# Mutating a minibinder against a DUF302 domain-containing protein

The target was a DUF302 domain-containing protein from Mycobacteriales.

Target sequence: MSEVTVHRVEHTMTRLNISTGIPFDEFRAAFEAAAPLFDPAPYLKIAERGGSWADVKAEVAAYAPYDLMLYAIIEATPVMAVAGHAGQSVEYLLGNHVIAETMYRHNPNALLYAPLRVLVFTDDAGHAVFGIDQPSTVFAGLDHPDVAATGILLDHKVSGLLRGIGVAVVEQLVPDDE

Starting binder: GLSAEEKREKMRELKRILREMKELMVEFIRKLRALQADDDDDAESRRRRRRLMVEFHRANQRNYQRARRIIRELN

Co-folded model of the target and the binder:
């Protein structure tokens, strides 16, 4: 009989709930503009013409003003409303496949956590709360220094996107020498 | 049933919508980068960026819904 082998890895991560102070519908509209939906068509054309990874990088830079795109939007509000919940909630997969490749090359488990899982939901005032497992803490658990450094880079990119929308600086996402 | 002529007309309309969406995205990114170059982070700068984003999102959503309707009619 063959045996299943399990390798267990336990690690700690930090969840951030960022109170944006922005009305939910306004935050959502700005967020989805700042992180445009991933469009596979240009990348298929690059592949068809025998293009390079440099062509892929250039396409991302031209398309995503904060280097982050949405790979999924999952509408939770209608389903939760049927269950009697009044709040609004949307789940996203937020990322950048060029950045993801730089982690994947060292550990394919990076794709468990890239693209980043994001939840945007309403607080009691009807303002958006931005929920995310902090990238630096998530990717530190993959035991590779370049992957951990990329997690810190992703903290910066999330911070930049939120600042672009007009959310105040989130100190936890801004790495300094401290 | 749509006739061949009707299908061709709807395909032309779809291409016009998709071109418009591309043009709006390019214009949005150019305007946003111009605002980002003003390294200001006061409340007015934040409102300008957010207004631009909201305006683009609404225009993009309208065009997306027009395109979806045409795709359904062709299928």
């Amino acid at each position: 009989m063959s045996e299943v082998t399990v390798h267990r890895v336990e690690h700690t991560m930090t969840r951030l709930n960022i109170s944006t102070g922005i009305p939910f519908d306004e935050f959502r509209a700005a967020f989805e503009a700042a992180a445009p939906l991933f469009d596979p068509a240009p990348y298929l054309k690059i592949a068809e013409r025998g293009g390079s990874w440099a062509d892929v990088k250039a396409e991302v830079a031209a398309y995503a003003p904060y280097d982050l795109m949405l790979y999924a939007i999952i509408e939770a509000t209608p389903v939760m409303a049927v269950a009697g919940h009044a709040g609004q909630s949307v789940e996203y997969l937020l990322g950048n496949h060029v950045i993801a490749e730089t982690m994947y090359r060292h550990n394919p488990n990076a794709l468990l956590y890239a693209p980043l899982r994001v939840l945007v939901f309403t607080d009691d005032a009807g303002h958006a709360v931005f929920g995310i497992d902090q990238p630096s803490t998530v990717f530190a658990g993959l035991d590779h220094p370049d992957v951990a450094a990329t997690g810190i880079l992703l903290d910066h990119k999330v911070s930049g996107l939120l600042r672009g929308i007009g959310v105040a600086v989130v100190e936890q996402l801004v790495p300094d020498d401290e | 049933g749509l006739s061949a002529e009707e299908k061709r007309e709807k395909m032309r309309e779809l291409k016009r919508i998709l071109r418009e969406m591309k043009e709006l995205m390019v214009e949005f990114i150019r305007k946003l980068r111009a605002l980002q170059a003003d390294d200001d982070d006061d409340a007015e700068s934040r409102r300008r960026r957010r207004r631009l984003m909201v305006e683009f999102h609404r225009a993009n959503q309208r065009n997306y819904q027009r395109a979806r309707r045409i795709i359904r009619e062709l299928n």

All structures and binding outcomes here were predicted by computation, and none was measured in an experiment.

## Contacts along the two helices

The first design put Leu32Met and His57Leu on the binder, and predicted binding fell far below that of the parent, meaning the best design so far. In the parent, Leu32 on helix 1 lay against the target's Pro65 and Tyr66, while His57 on helix 2 touched target Ala29 and Glu32 and hydrogen-bonded to the latter. The mutant could not be placed on the target with confidence. Leucine cannot make that hydrogen bond, and methionine is more flexible than leucine, so either mutation may have contributed.

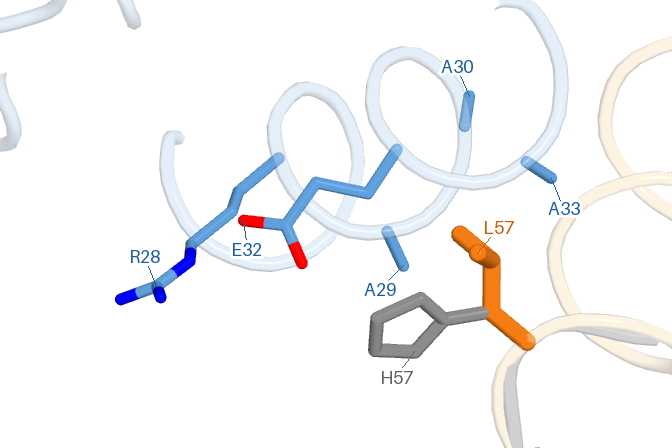
His57Leu overlaid on the parent's pose near target Ala29 and Glu32, with the old side chain gray, the new one orange and target residues blue. Dashes in these pictures mark polar contacts in a single prediction; only those that persist from model to model count as bonds in the text.

Under Leu32Val and Val54Phe, the interface was predicted to become much weaker, and no reliable bound arrangement emerged. Valine at binder position 32 may have been too short to reach target Pro65 and Tyr66. On helix 2, Val54 had rested against target Ala29, where a phenyl ring may have been too bulky. The two effects could not be separated.

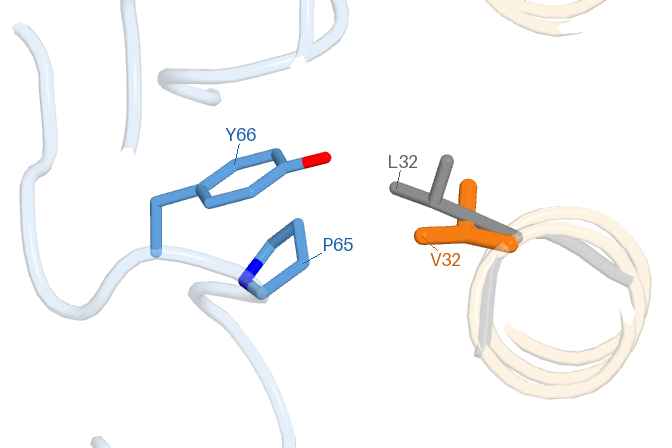
Leu32Val overlaid on the parent's pose, beside target Pro65 and Tyr66.

With Arg33His and Phe56Asn, the complex was expected to form far less readily. Binder Arg33 on helix 1 had hydrogen-bonded to the backbone of target Ala61, and Phe56 on helix 2 had covered target Ala33. The mutant's contacts were uncertain, but histidine lacks arginine's reach, and a small polar asparagine is probably a poor substitute for a ring lying over a methyl group.

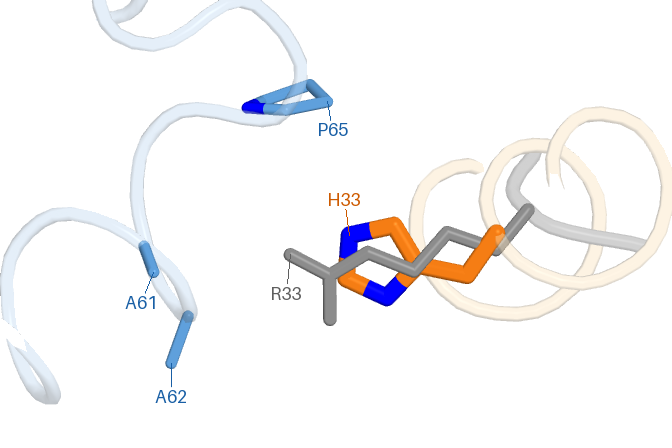
Arg33His with target Ala61, Ala62 and Pro65.

## Helix 2 and the target's alanine-rich surface

Arg49Gly and Val54Ala left the binder's modelled hold much looser than the parent's. Binder Arg49 had hydrogen-bonded to the backbone of target Arg163 and Gly164, and Val54 had met target Ala29. No dependable pose remained. Glycine removes the side chain and tends to destabilize a helix, while alanine offers less packing surface than valine, so there were several plausible causes.

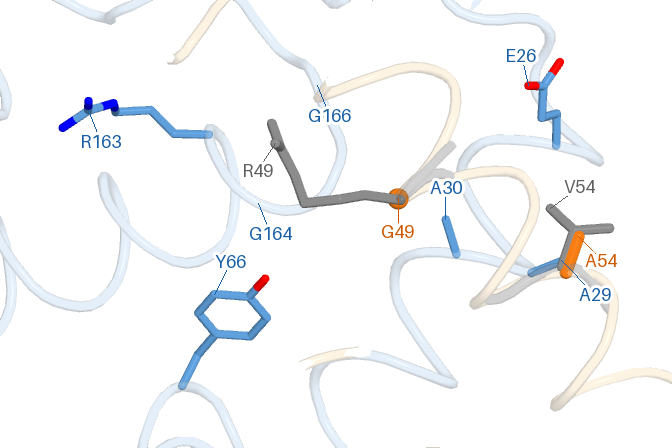
Arg49Gly and Val54Ala overlaid on the parent's pose, with target Ala29, Arg163 and Gly164.

Predicted binding after Met53Trp alone was far weaker. In the parent, Met53 reached from helix 2 into a hydrophobic patch formed by target Ala30, Ala33, Ala34, Tyr66 and Ile165. With tryptophan there, the binder had no convincing placement. An unbranched methionine can bend to fit among such neighbors, whereas a rigid double ring probably could not.

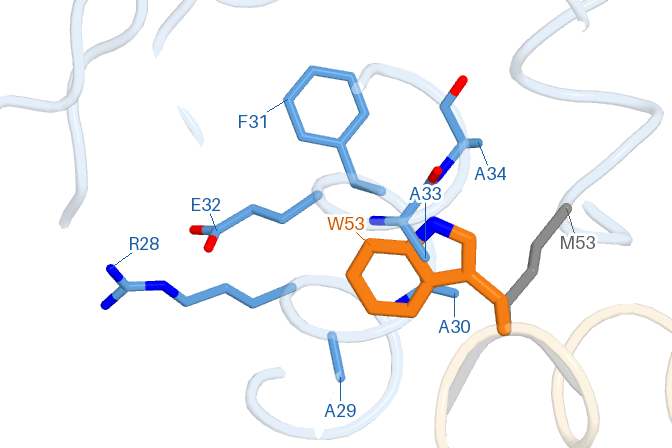
Met53Trp overlaid on the parent's pose, near target Ala30, Ala33 and Ala34.

Ile29Val and Met53Ala on the binder sent computed binding sharply down. Both removed hydrophobic surface: Ile29 on helix 1 had touched target Tyr63, and Met53 had occupied the patch around target Ala30 and Ile165. The new complex was too uncertain to interpret. Alanine may have left that patch unfilled, although the accompanying valine could have shared the responsibility.

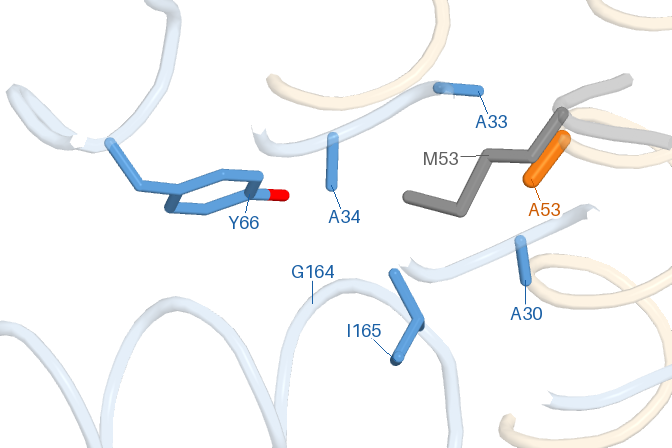
Met53Ala with target Ala30, Ala33, Ala34, Tyr66 and Ile165.

Under Arg50Leu and Val54His, the predicted interface became much weaker, with no trustworthy pose. Binder Arg50 had lain against target Ile22 and Glu26, formed a salt bridge with Glu26 and hydrogen-bonded to the backbone of Ile165. Leucine could imitate only the nonpolar part of that role. Histidine at position 54 also brought a larger, polar ring to the site facing target Ala29, which may have added to the loss.

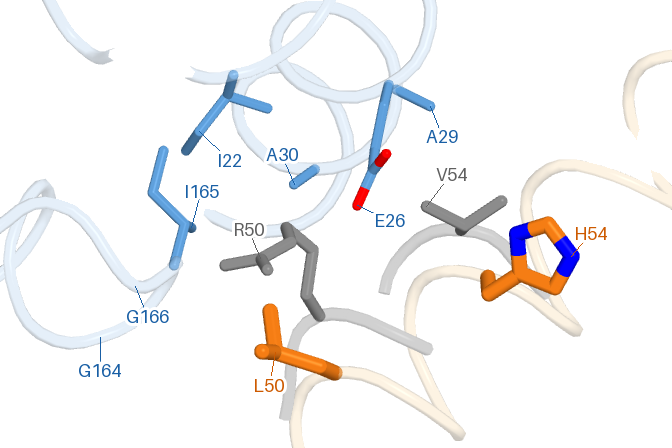
Arg50Leu and Val54His with target Ile22, Glu26, Ala29 and Ile165.

With Arg46Gln and Arg50Lys, the complex was predicted to form much less readily, and its geometry was unresolved. Binder Arg46 had rested on target Gly166, a helical turn from Arg50. Lysine kept the charge at position 50 but lacks arginine's broad guanidinium group, which can donate hydrogen bonds in several directions. That difference may have mattered, as may the shorter, neutral side chain at position 46.

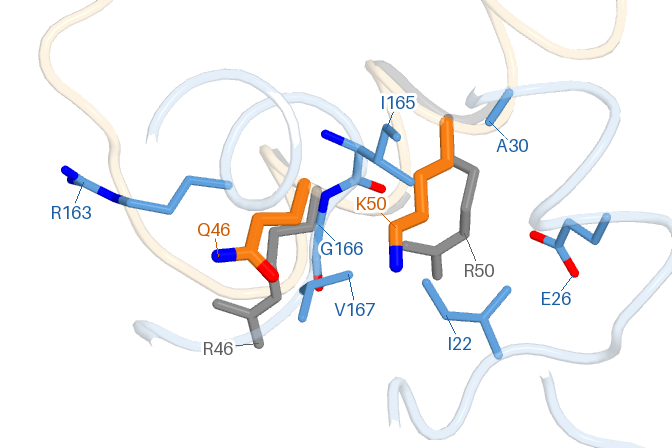
Arg46Gln and Arg50Lys overlaid on the parent's pose, near target Glu26, Ile165 and Gly166.

Tyr64Arg left the binder's predicted hold about as it was. Tyr64, farther along helix 2, had no consistent contact with the target, and arginine only grazed target Leu37. A position at the margin can plausibly accept very different side chains. The mutation was not kept at this stage.

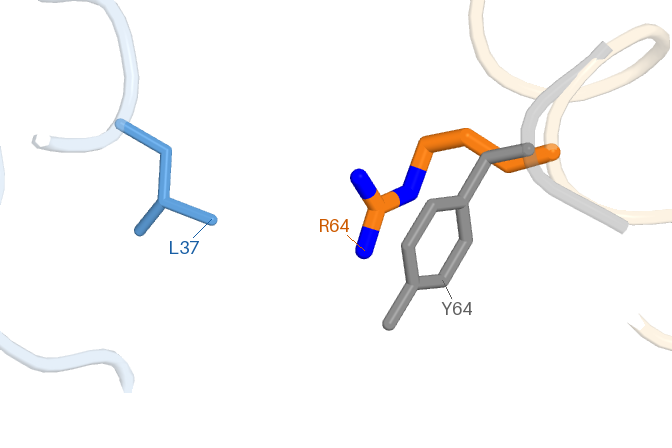
Tyr64Arg beside target Leu37.

Modelled binding after Val54Ile was essentially the same. The larger binder side chain kept its contact with target Ala29 and also reached Glu26, but binder Arg50 lost both its packing and its salt bridge with that glutamate. The gain and loss may have cancelled, a reason to inspect a mutation's neighbors too. The starting design remained the parent.

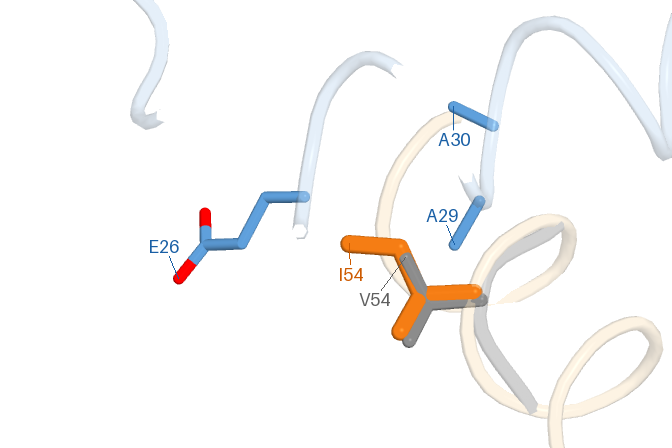
Val54Ile with target Glu26, Ala29 and Ala30.

## The hydrophobic face and the connecting loop

Met25His on the binder raised predicted binding far above the parent's. Met25 on helix 1 had sat against target Pro36 and Tyr63. Histidine preserved both contacts and added a hydrogen bond to the Tyr63 backbone, while binder Arg50 gained packing against target Ile165. The imidazole ring probably suited this site because it offers both a flat packing surface and a polar nitrogen for the backbone. This design became the parent.

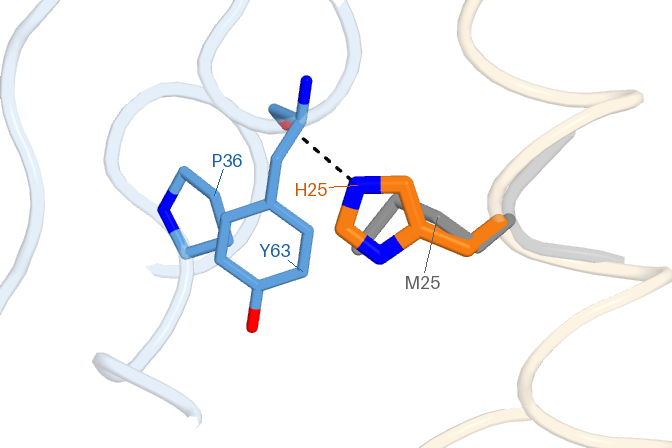
Met25His with target Pro36 and Tyr63.

Under Met53Tyr, the interface was computed to become far weaker than in the new parent. Binder Met53 had still occupied the patch of target alanines beside Tyr66 and Ile165, and the tyrosine design had no well-defined bound position. Together with the tryptophan result, this suggested that the patch had little room for a large, rigid aromatic side chain.

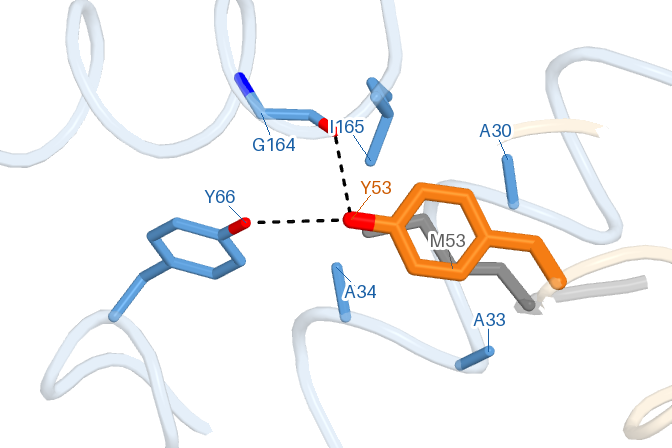
Met53Tyr among target Ala30, Ala33, Ala34, Tyr66 and Ile165.

With Asp41Glu, the complex was expected to form about as readily as before. Asp41, in the loop between the binder's helices, had made a salt bridge with target Arg163, whereas the longer glutamate only brushed it. That salt bridge therefore seemed to contribute little, as often happens when water competes for charged groups. Asp41 was retained.

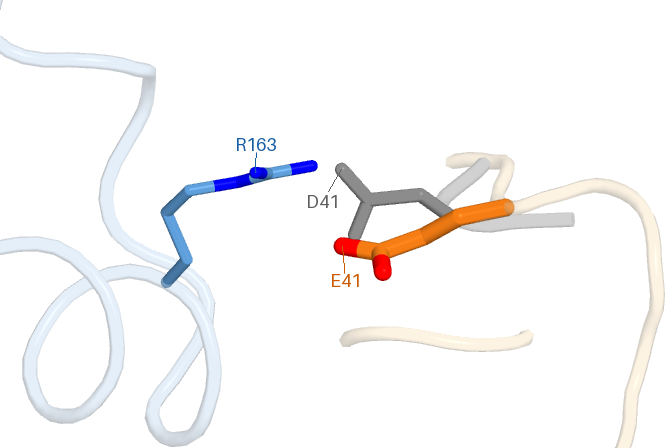
Asp41Glu beside target Arg163.

Phe56Tyr left the modelled hold on the target roughly unchanged. Either ring on helix 2 covered target Ala33, and the added hydroxyl found no new partner. Elsewhere, binder Gln36 regained packing against target Tyr66 that the starting design had shown, without evident benefit. The shared aromatic ring was apparently sufficient, and the parent kept Phe56.

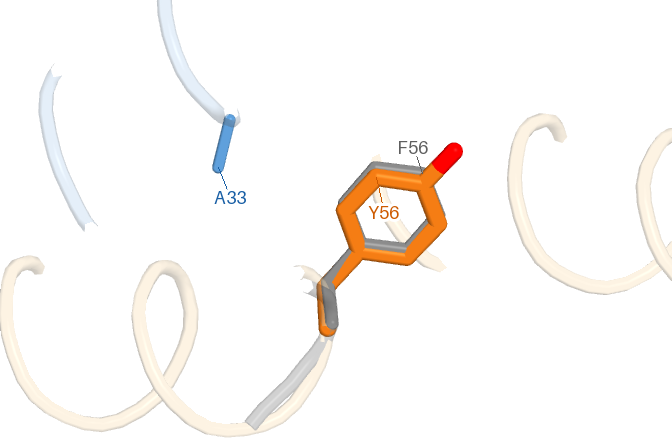
Phe56Tyr beside target Ala33.

Predicted binding after Ile29Phe and Val54Leu was much weaker. In this parent, Ile29 lay against target Pro65, and Val54 still met target Ala29. The mutant gave no credible pose from which to read new contacts. Both mutations replaced a beta-branched residue with a larger one of different shape, so crowding at either site was a reasonable guess.

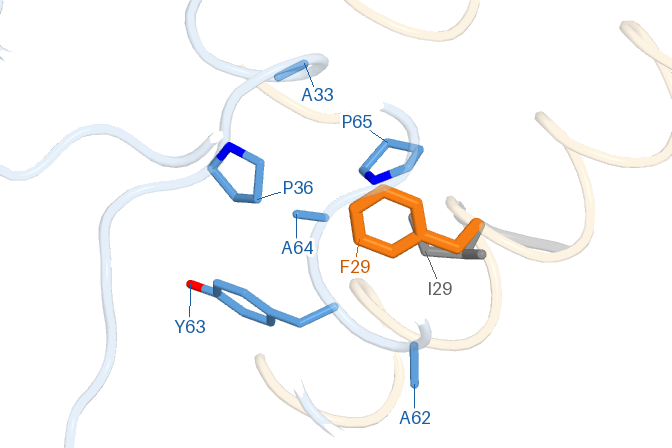
Ile29Phe overlaid on the parent's pose, near target Pro36, Tyr63 and Pro65.

Ile29Lys on the binder brought computed binding far down. Lysine exchanged the packing against target Pro65 for a hydrogen bond to the backbone of target Ala62, and binder Arg33 lost its bond to the backbone of target Ala61. The new hydrogen bond apparently could not repay those losses, perhaps also because a charged group is costly to shield from water.

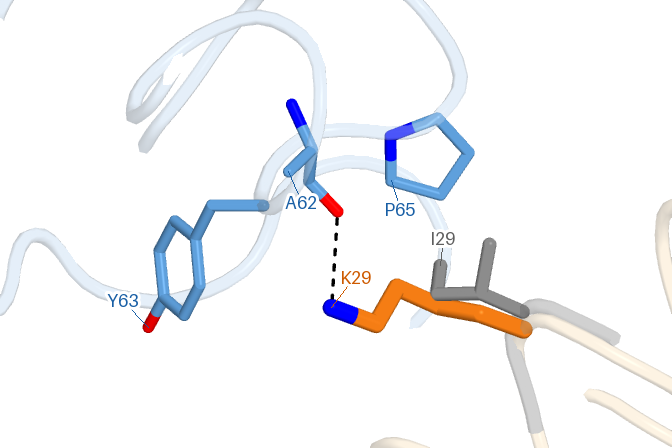
Ile29Lys with target Ala62, Tyr63 and Pro65.

## The edges of the interface

Under Gln36Glu and Tyr64Arg, the interface was predicted to become stronger. Gln36 on helix 1 had hydrogen-bonded to target Tyr66; glutamate kept that bond and also packed against the tyrosine. Binder Arg33 moved its hydrogen bond from the backbone of target Ala61 to that of Pro65, and now lay against the proline too. Binder Arg64 again only skimmed target Leu37, where tyrosine had made no lasting contact.

A carboxylate is a good acceptor for a tyrosine hydroxyl, which could help explain the gain. However, Gln36Glu was never tried alone, and the neutral result for Tyr64Arg came from an earlier parent, so the credit belonged to the pair. Both were carried forward.

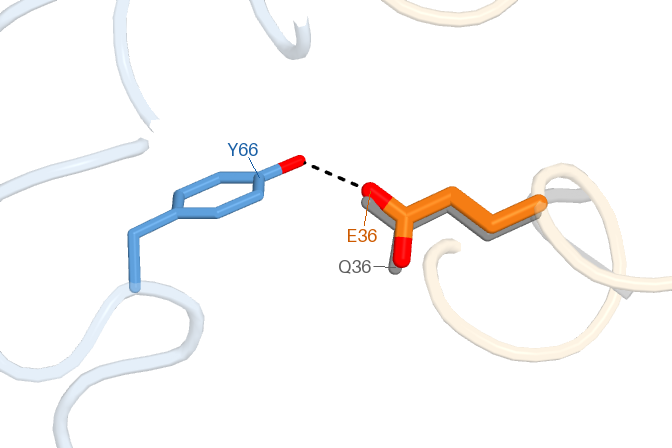
Gln36Glu beside target Tyr66.

With Gln61Thr, the complex was predicted to form about as readily as the parent's. Neither glutamine nor threonine at this position on the binder's helix 2 made a persistent contact with the target, which probably explained the indifference. The mutation was not adopted.

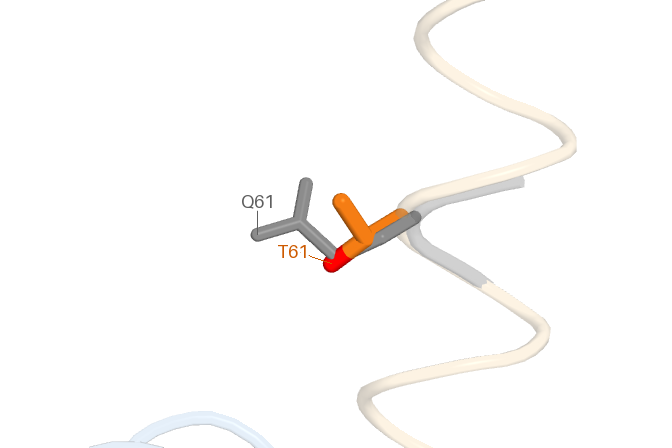
Gln61Thr, with no target residue near enough to be drawn.

## The whole interface

The best design carried Met25His, Gln36Glu and Tyr64Arg. Its predicted binding was far better than that of the starting design, and its interface was modelled with confidence.

Final binder: GLSAEEKREKMRELKRILREMKELHVEFIRKLRALEADDDDDAESRRRRRRLMVEFHRANQRNRQRARRIIRELN

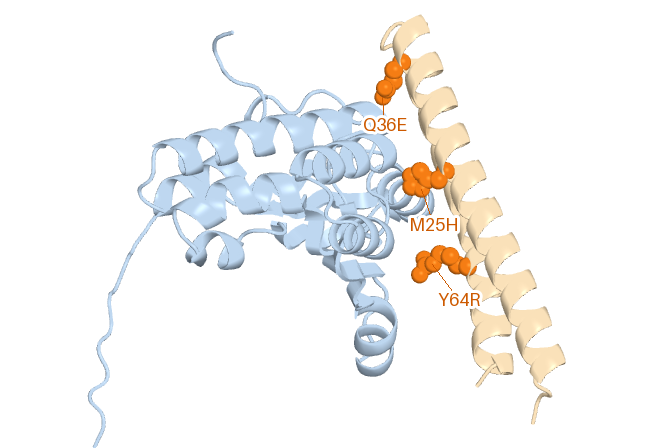
The final complex, with the target pale blue, the binder pale orange and the side chains that differ from the start shown as orange spheres.

On binder helix 1, the predictions favored combining packing with hydrogen bonding. The clearest case was His25, against target Pro36 and Tyr63. Glu36, facing target Tyr66, was favored in company with Arg64. Between positions 25 and 36, the best design kept aliphatic Ile29 and Leu32 against target Pro65, and a long Arg33 that reached its backbone.

On helix 2, the predictions favored flexible, hydrophobic Met53 in the patch of target alanines, Tyr66 and Ile165. Around it they supported a compact valine or isoleucine at position 54, phenylalanine or tyrosine at 56, and His57 opposite target Glu32. They also supported keeping Arg46, Arg49 and Arg50 along the target stretch from Arg163 to Gly166, with Arg50 paired to target Glu26. The evidence for these arginines, and for Leu32, Arg33 and His57, came only from paired mutations and was less specific.

The substitutions tried singly at binder positions 41, 61 and 64 made little predicted difference. The predictions argued most directly against large aromatic rings at position 53 and lysine at 29, and more tentatively against shortening the interface arginines or straying from valine and isoleucine at 54.